User: The target is the DUF177 domain-containing protein from Thermodesulfobium.

Target sequence: MRVDVSQILDDVGSSIRIKTQEAAQFDEPSLEFCSPIDFDLTLTNVGKAILVQGKIKGTLVMECAICLNKFKQKIEFELNDEFVKGKPNEDQFAIHGKEIDLSELLRQEFLLWFPMKPVCVLCREDIKEVNISGSTKKASF

Starting binder: QISDEEEKKKLKKNYRKILREKEEKLEKEIEKKKGSSKKVKKIELRLKSFEEAIDIFEEDEDLNEEQMEHMFKRLLFPMDSFIKILLN

Modelled complex:
């Protein structure tokens, strides 16, 4: 996703609100999106940087670690990241002309928030029932 | 039957080797940059989850070939992606 920030670049303290949906624009083998990404962001010129804050929501296709069936799961997280005109440090991203490209930031965040062991609703309910009902009685079958 | 079980064990051993090599490379890249950024700290915390997941993969003797391939890819691809992030 590319955002035009020309209106705030020269106005320290100014901000813009971005509330929209857009398809993922990055290649990542471990991430398969089934719908556009939801953006609810505020971009603020803090002098040395454009600060990007707000919520991101994505719905991804996952494979259940137990039954191997595909299912859909929402991942939600917040951004609090800086974009700079000069050379970014490792926690920063670069501004390109008068635009901010959120693609690499989103790729990295979705990778960090992706569950290590995705389990579908059906398999999660089966695990829950075994624990609640006591395994001794079920072993007696 | 016996040869099928031997092929399954050989496949699992190969998957484990590849996963451990990737885990070791990820750990080395993290150590080169340890303490340098918030991003590196987040990836370091994920490394512990990868270590645990690989141990579970090694200990699970009931996995079929499809389950083994699924777990292998689910662990391999994200580790490779994190290594690329650290290398820039």
């Amino acid at each position: 996703m590319r955002v035009d920030v020309s209106q705030i670049l020269d106005d320290v303290g100014s901000s813009i609100r971005i509330k929209t949906q857009e398809a993922a624009q990055f290649d990542e083998p471990s991430l398969e999106f089934c719908s556009p990404i939801d953006f609810d962001l505020t971009l603020t010129n803090v002098g040395k940087a454009i600060l990007v804050q707000g919520k991101i929501k994505g719905t991804l296709v996952m494979e259940c670690a137990i039954c191997l069936n595909k299912f859909k799961q929402k991942i939600e997280f917040e951004l609090n990241d800086e974009f700079v005109k000069g050379k970014p440090n490792e926690d920063q991203f670069a501004i390109h002309g008068k635009e901010i490209d959120l693609s690499e930031l989103l790729r990295q965040e979705f990778l960090l928030w992706f569950p290590m062991k995705p389990v579908c609703v059906l398999c999660r309910e089966d695990i829950k029932e075994v624990n609640i009902s006591g395994s001794t009685k079920k072993a007696s079958f | 039957q016996i040869s099928d079980e031997e092929e399954k064990k050989k496949l699992k051993k190969n998957y484990r080797k590849i996963l451990r090599e990737k885990e070791e490379k990820l750990e080395k890249e993290i150590e080169k940059k340890k303490g340098s950024s918030k991003k590196v700290k987040k990836i370091e915390l994920r490394l512990k989850s990868f270590e645990e997941a690989i141990d579970i993969f090694e200990e699970d003797e009931d996995l079929n070939e499809e389950q083994m391939e699924h777990m292998f890819k689910r662990l391999l691809f994200p580790m490779d992606s994190f290594i690329k992030i650290l290398l820039n």

Expert: All structures here are computed models, and the binding outcomes drawn from them are predictions, not measurements.

User: What does F82Y do in the binder's third helix?

Expert: It scores below the starting design. Like Phe82, Tyr82 rests against target Leu111 and Leu112, and it adds a hydrogen bond to the Leu111 backbone. Burying a hydroxyl may cost more than that bond repays, but the contacts leave the drop unexplained. Phe82 stays.

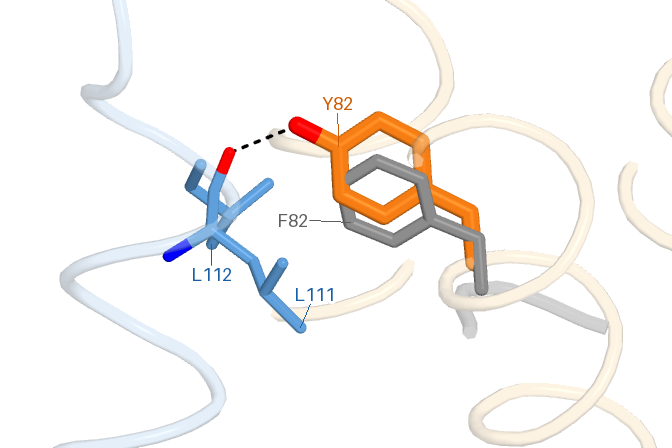
F82Y beside target Leu111 and Leu112, with the old side chain gray, the new one orange and target residues blue. Each close-up shows one of several predicted models, with close polar atoms joined by dashes; the description keeps to bonds found in a majority of the models.

User: What about S36Y, F50H, R74F and F82W together?

Expert: They score far below the start and are dropped. The original binder residues reached target Glu90, Met116, Pro118, Leu111 and Leu112. The variant cannot be placed reliably on the target, so its contacts are unknown and no one substitution can be blamed.

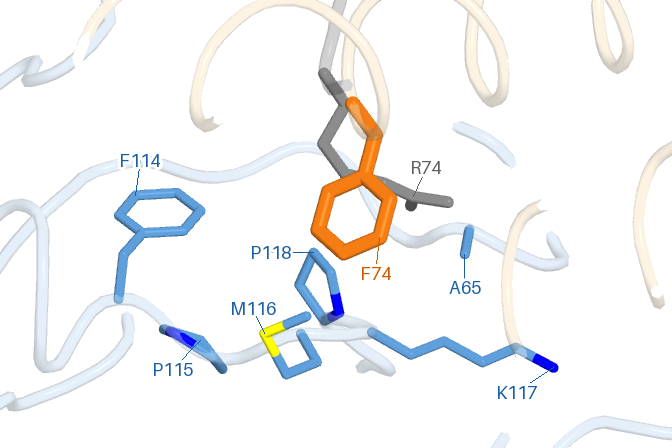
R74F with target Ala65 and Phe114 through Pro118.

User: How does P78L fare?

Expert: It scores above the start and becomes the working design. Binder Pro78 lay against target Ser30, whereas Leu78 reaches Phe114 and Met116. Leucine plausibly suits that hydrophobic patch, and removing a proline may also steady the third helix.

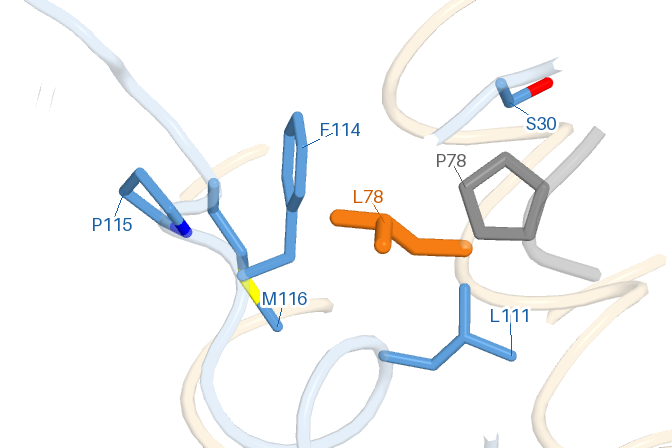
P78L among target Ser30, Leu111, Phe114 and Met116.

User: And K33R, F50I, D62Y and F82D on top of that?

Expert: This set falls far below the working design. Binder Arg33 loses the lysine's salt bridge to target Glu90, Ile50 still meets Met116, and Tyr62 remains off the interface. Binder Asp82 only grazes target Leu112, where phenylalanine covered both leucines. A charge beside those greasy residues is a likely cost, though the trial does not isolate it.

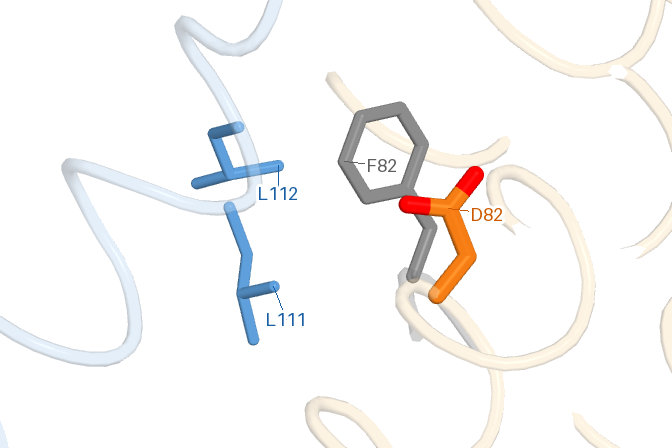
F82D next to target Leu111 and Leu112.

User: What happens with F77L?

Expert: It scores about level, so Phe77 is kept. The binder's ring lay against target Ser30 and Leu111, while leucine only brushes Pro29 and Ser30. Neighboring contacts come and go, and the ring appears dispensable here.

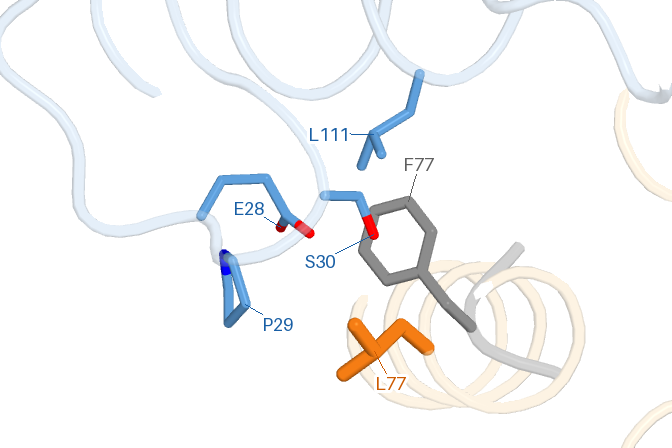
F77L near target Glu28, Pro29, Ser30 and Leu111.

User: What does L78R give?

Expert: A score far below the working design. Binder Arg78 hydrogen bonds to the backbone of target Leu111, Phe114 and Pro115, but gives up leucine's contact with Met116. Binder Arg74 loses its hold on that methionine too. The new bonds probably cannot pay for putting a charge in a hydrophobic site.

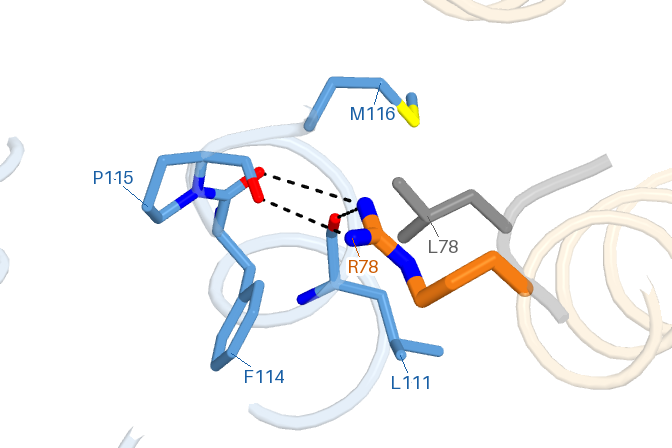
L78R with target Leu111, Phe114, Pro115 and Met116.

User: How about R74T, one helical turn away?

Expert: That scores above the working design and is carried forward. Binder Arg74 bonded to the backbone of target Met116 and touched both it and Pro118; Thr74 keeps only the nonpolar Met116 contact. Binder His70 now reaches target Pro118, and binder Phe77 reaches target Phe114. A compact side chain may let the helix settle closer.

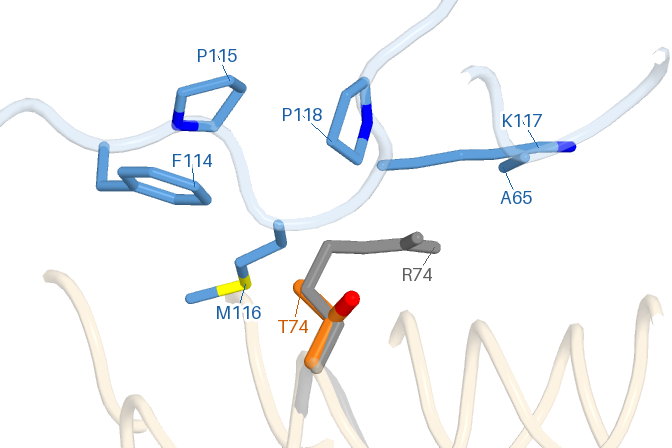
R74T beside target Ala65 and Phe114 through Pro118.

User: Does I56E in the second helix change anything?

Expert: The score is essentially unchanged, and it is not adopted. Binder Ile56 had no lasting contact with the target, while Glu56 forms a salt bridge with target Lys117. Such pairs often add little when water competes for both charges.

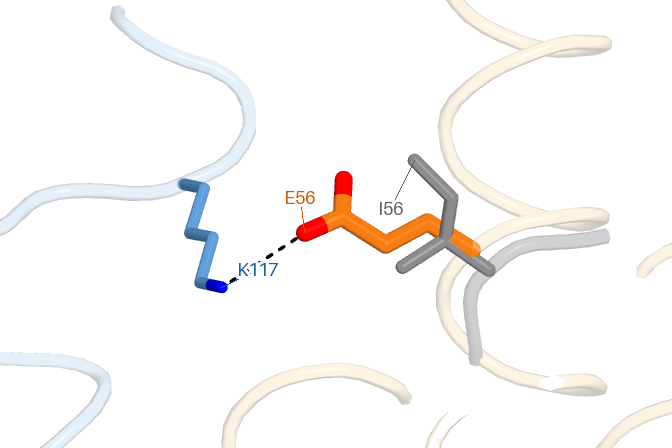
I56E and target Lys117.

User: What comes of H70W, F77H, F82L and I85Y?

Expert: Together they land far below the working design. Binder Trp70 keeps most of histidine's partners but loses target Leu68, and Tyr85 stays against target Gln108. Binder His77 trades target Leu111 and Phe114 for hydrogen bonds to Glu28 and Ser30, while binder Leu82 hardly reaches target Leu112. Thinner hydrophobic coverage may be responsible, but the effects cannot be separated.

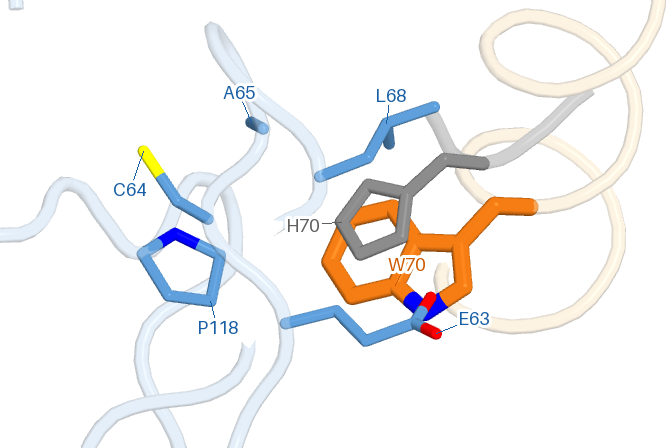
H70W among target Glu63, Ala65, Leu68 and Pro118.

User: What is the result for L78F?

Expert: It scores far below the working design. Binder Phe78 touches target Leu111 and Phe114 but misses Met116, and binder His70 and Phe77 lose the contacts they gained with R74T. The ring may be too bulky for close seating. Proline, arginine and phenylalanine here all lack leucine's Met116 contact, which suggests that shape matters as well as hydrophobicity.

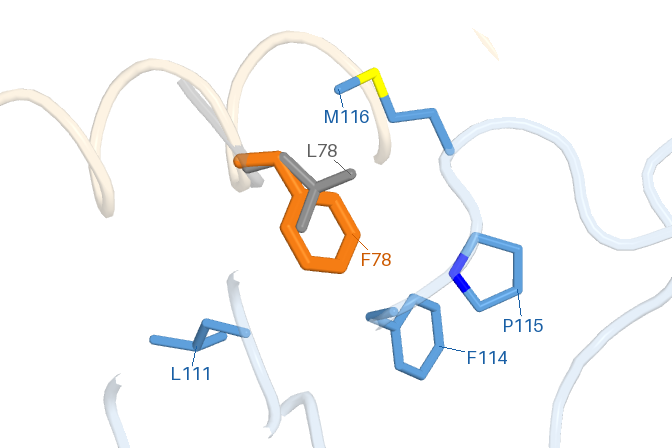
L78F with target Leu111, Phe114, Pro115 and Met116.

User: And K39R, E66L, L75M and N88D?

Expert: They score on a par with the working design, which stays as it is. Binder Arg39 keeps the bonds to target Glu90 and Asp91 and adds one to Gln108. Binder Leu66 and Met75 retain target Leu68 and Met116, respectively. Binder Asp88 brings a negative charge near target Glu104, so small gains and losses could be cancelling.

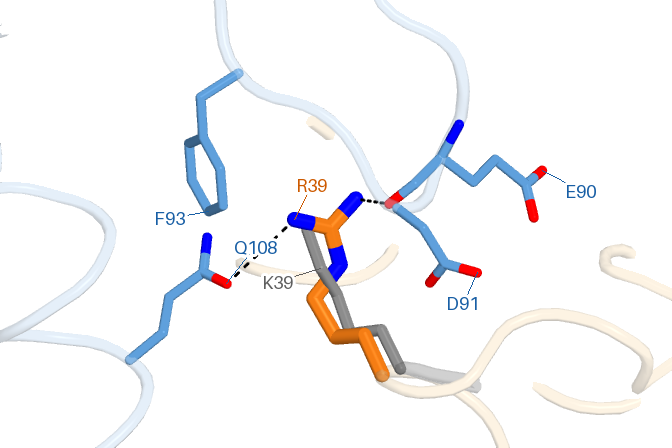
K39R near target Glu90, Asp91 and Gln108.

User: How does F82Y do now that the binder has Leu78 and Thr74?

Expert: This time it scores about even, and Phe82 remains. Binder Tyr82 keeps the ring's contacts with target Leu111 and Leu112 and hydrogen bonds to both backbones. Its effect seems to depend on its surroundings, but in neither setting do the extra bonds bring a gain.

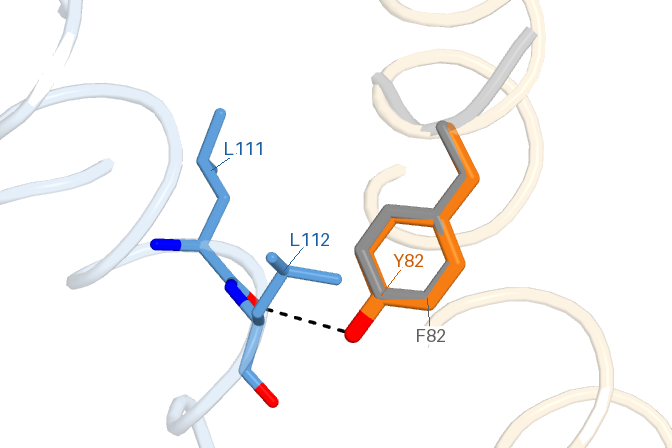
F82Y against target Leu111 and Leu112.

User: What about R46E, F50Y, Q67Y and F77Y?

Expert: The combination scores far below the working design. Binder Arg46 bonded to the backbone of target Leu112 and Phe114 and lay against Met116; Glu46 scarcely reaches them. Glutamate cannot donate hydrogen bonds to backbone carbonyls, making it a suspect, though an unproven one. Among the binder's new tyrosines, Tyr50 keeps target Met116, Tyr67 gains Ala65 and Lys117, and Tyr77 gains Glu28 but loses Phe114.

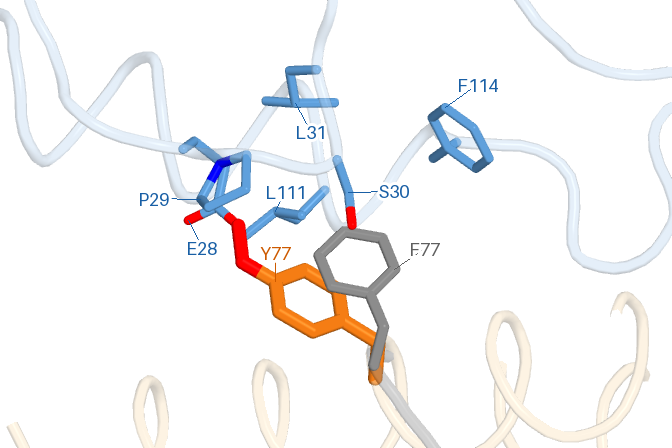
F77Y with target Glu28, Ser30, Leu111 and Phe114.

User: What do S49Q, I54V, I56E and M71W do?

Expert: They score above the working design, and all four are carried forward. Binder Met71 only skimmed target Ala65, whereas Trp71 lies against Lys117 and hydrogen bonds to the Met116 backbone. Binder Glu56 pairs with target Lys117, Gln49 keeps serine's contact with Met116, and Val54 stays clear of the target. Binder Thr74 also shifts from target Met116 to Pro118. Since I56E alone made no difference, the tryptophan is an appealing explanation, but this trial cannot assign credit.

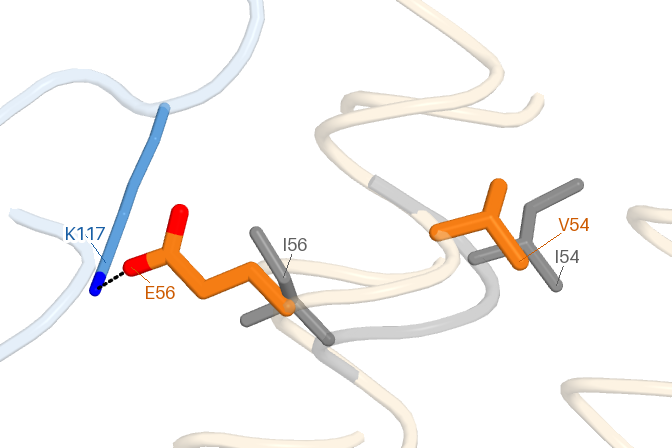
I56E and I54V, shown with target Lys117.

User: How do T74I, L75M, L78E and F82Y compare?

Expert: They come in below the working design. Binder Ile74 still meets target Pro118, but Met75 and Tyr82 loosen or lose their Met116 contacts, even as Tyr82 bonds to the target's Leu111 backbone. Binder Glu78 keeps leucine's partners, target Phe114 and Met116, while setting a charge against them. That mismatch and weaker coverage of the methionine could both contribute.

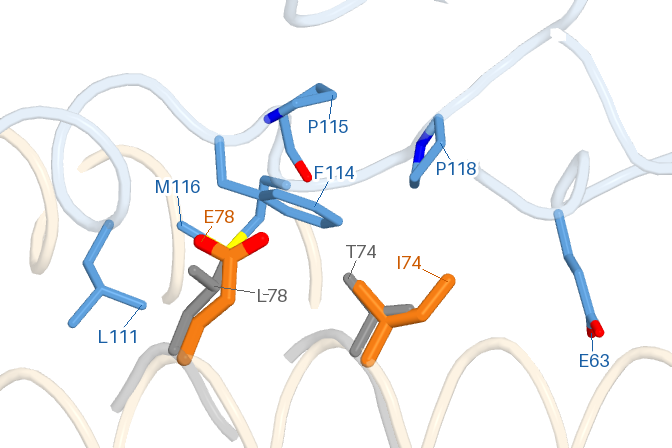
T74I and L78E near target Phe114, Met116 and Pro118.

User: What about reversing a charge with E66K?

Expert: The score holds about steady, and Glu66 is kept. Both binder side chains lean on target Leu68, presumably through their carbon stems, so the charge at the tip seems to matter little.

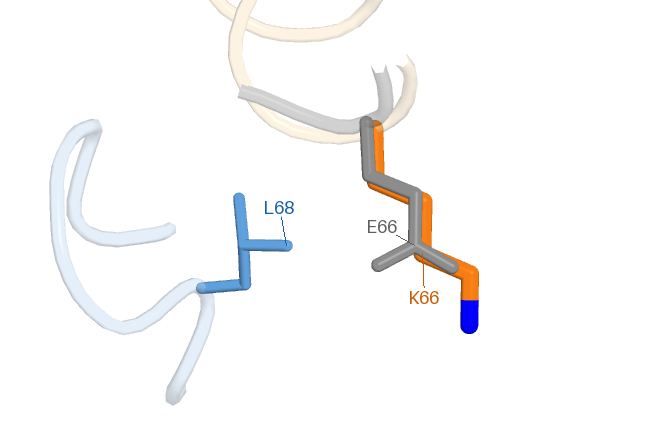
E66K beside target Leu68.

User: And S37R, F50L, Q67G and T74F?

Expert: That group scores below the working design. Binder Arg37 swaps a hydrogen bond to target Glu90 for a salt bridge with Asp91, and Leu50 keeps Met116. Binder Gly67 loses the bond to the target's Ile66 backbone and may weaken its own helix. Binder Phe74 spreads beyond target Pro118 to Met62, Phe114, Pro115 and Met116, yet that broader contact does not lift the set.

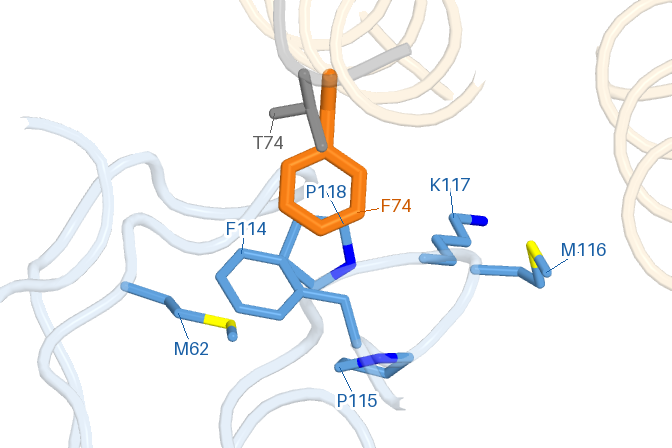
T74F among target Met62 and Phe114 through Pro118.

User: How does F50K perform alone?

Expert: It scores below the working design. Binder Lys50 touches target Met116 just as Phe50 did, so the contacts alone do not account for the decline. A flexible, charged side chain probably shields methionine less well than a ring, and it may also support the binder's fold less well.

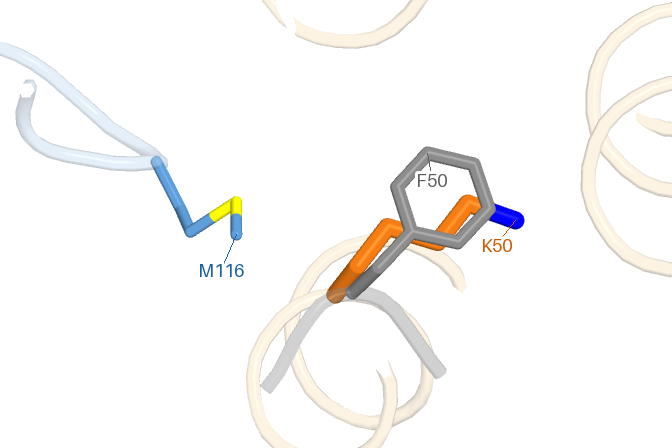
F50K against target Met116.

User: What happens with E23A, V40K, H70V and W71F?

Expert: They score roughly level and are not taken up. Binder Ala23 and Lys40 make no lasting target contact. Binder Val70 still touches target Glu63 and Leu68 but loses Ala65 and histidine's hydrogen bond. Binder Phe71 stays against target Lys117 without tryptophan's bond to Met116. Neither bond appears essential in this combination.

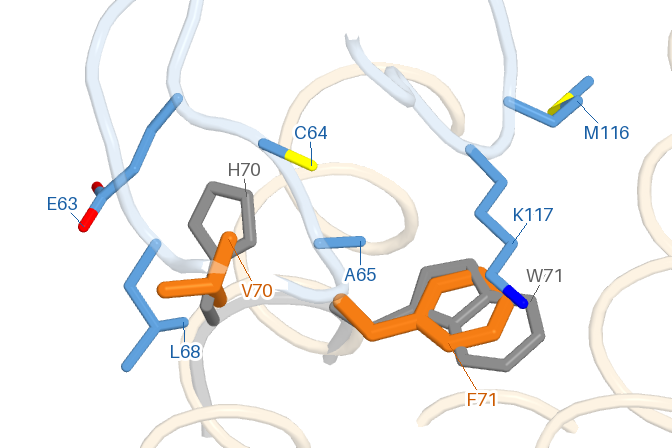
H70V and W71F with target Glu63, Ala65, Leu68, Met116 and Lys117.

User: Which design is best overall, and what does this target want?

Expert: The best carries S49Q, I54V, I56E, M71W, R74T and P78L. It scores far above the start, with a confidently predicted interface.

Final binder: QISDEEEKKKLKKNYRKILREKEEKLEKEIEKKKGSSKKVKKIELRLKQFEEAVDEFEEDEDLNEEQMEHWFKTLLFLMDSFIKILLN

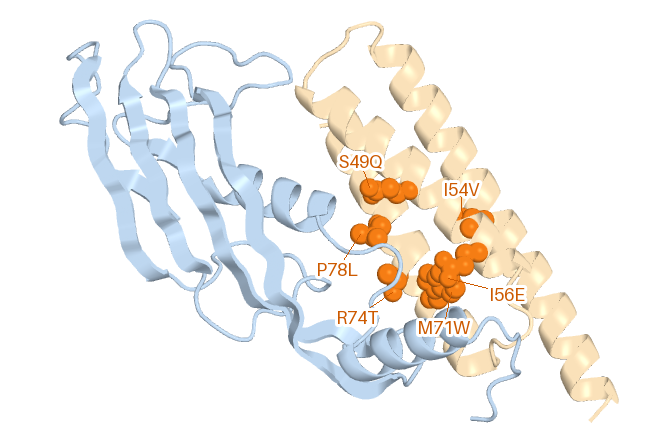
The final complex, with the target pale blue, the binder pale orange and side chains that differ from the start as orange spheres.

The predictions favor close, largely hydrophobic coverage of the target from Leu111 to Pro118, centered on Met116. The clearest preferences on the binder are leucine at 78, compact threonine over arginine at 74, and phenylalanine over lysine at 50. Binder Leu75 and Phe82 add to the cover on target Met116, while position 77 tolerates leucine.

Grouped trials give more tentative support to an aromatic residue at binder position 71 against target Lys117, and to binder Arg46 bonding with the backbone of target Leu112 and Phe114. Around the edge, binder Lys33, Lys38 and Lys42 pair with target Glu90, Asp81 and Glu109, while position 66 accepts either charge.

The predictions argue against arginine or a bulky ring at binder position 78 and, less directly, against acidic residues at 46, 78 and 82. They give little reason to chase extra hydrogen bonds or salt bridges, especially at the expense of a snug fit around target Met116.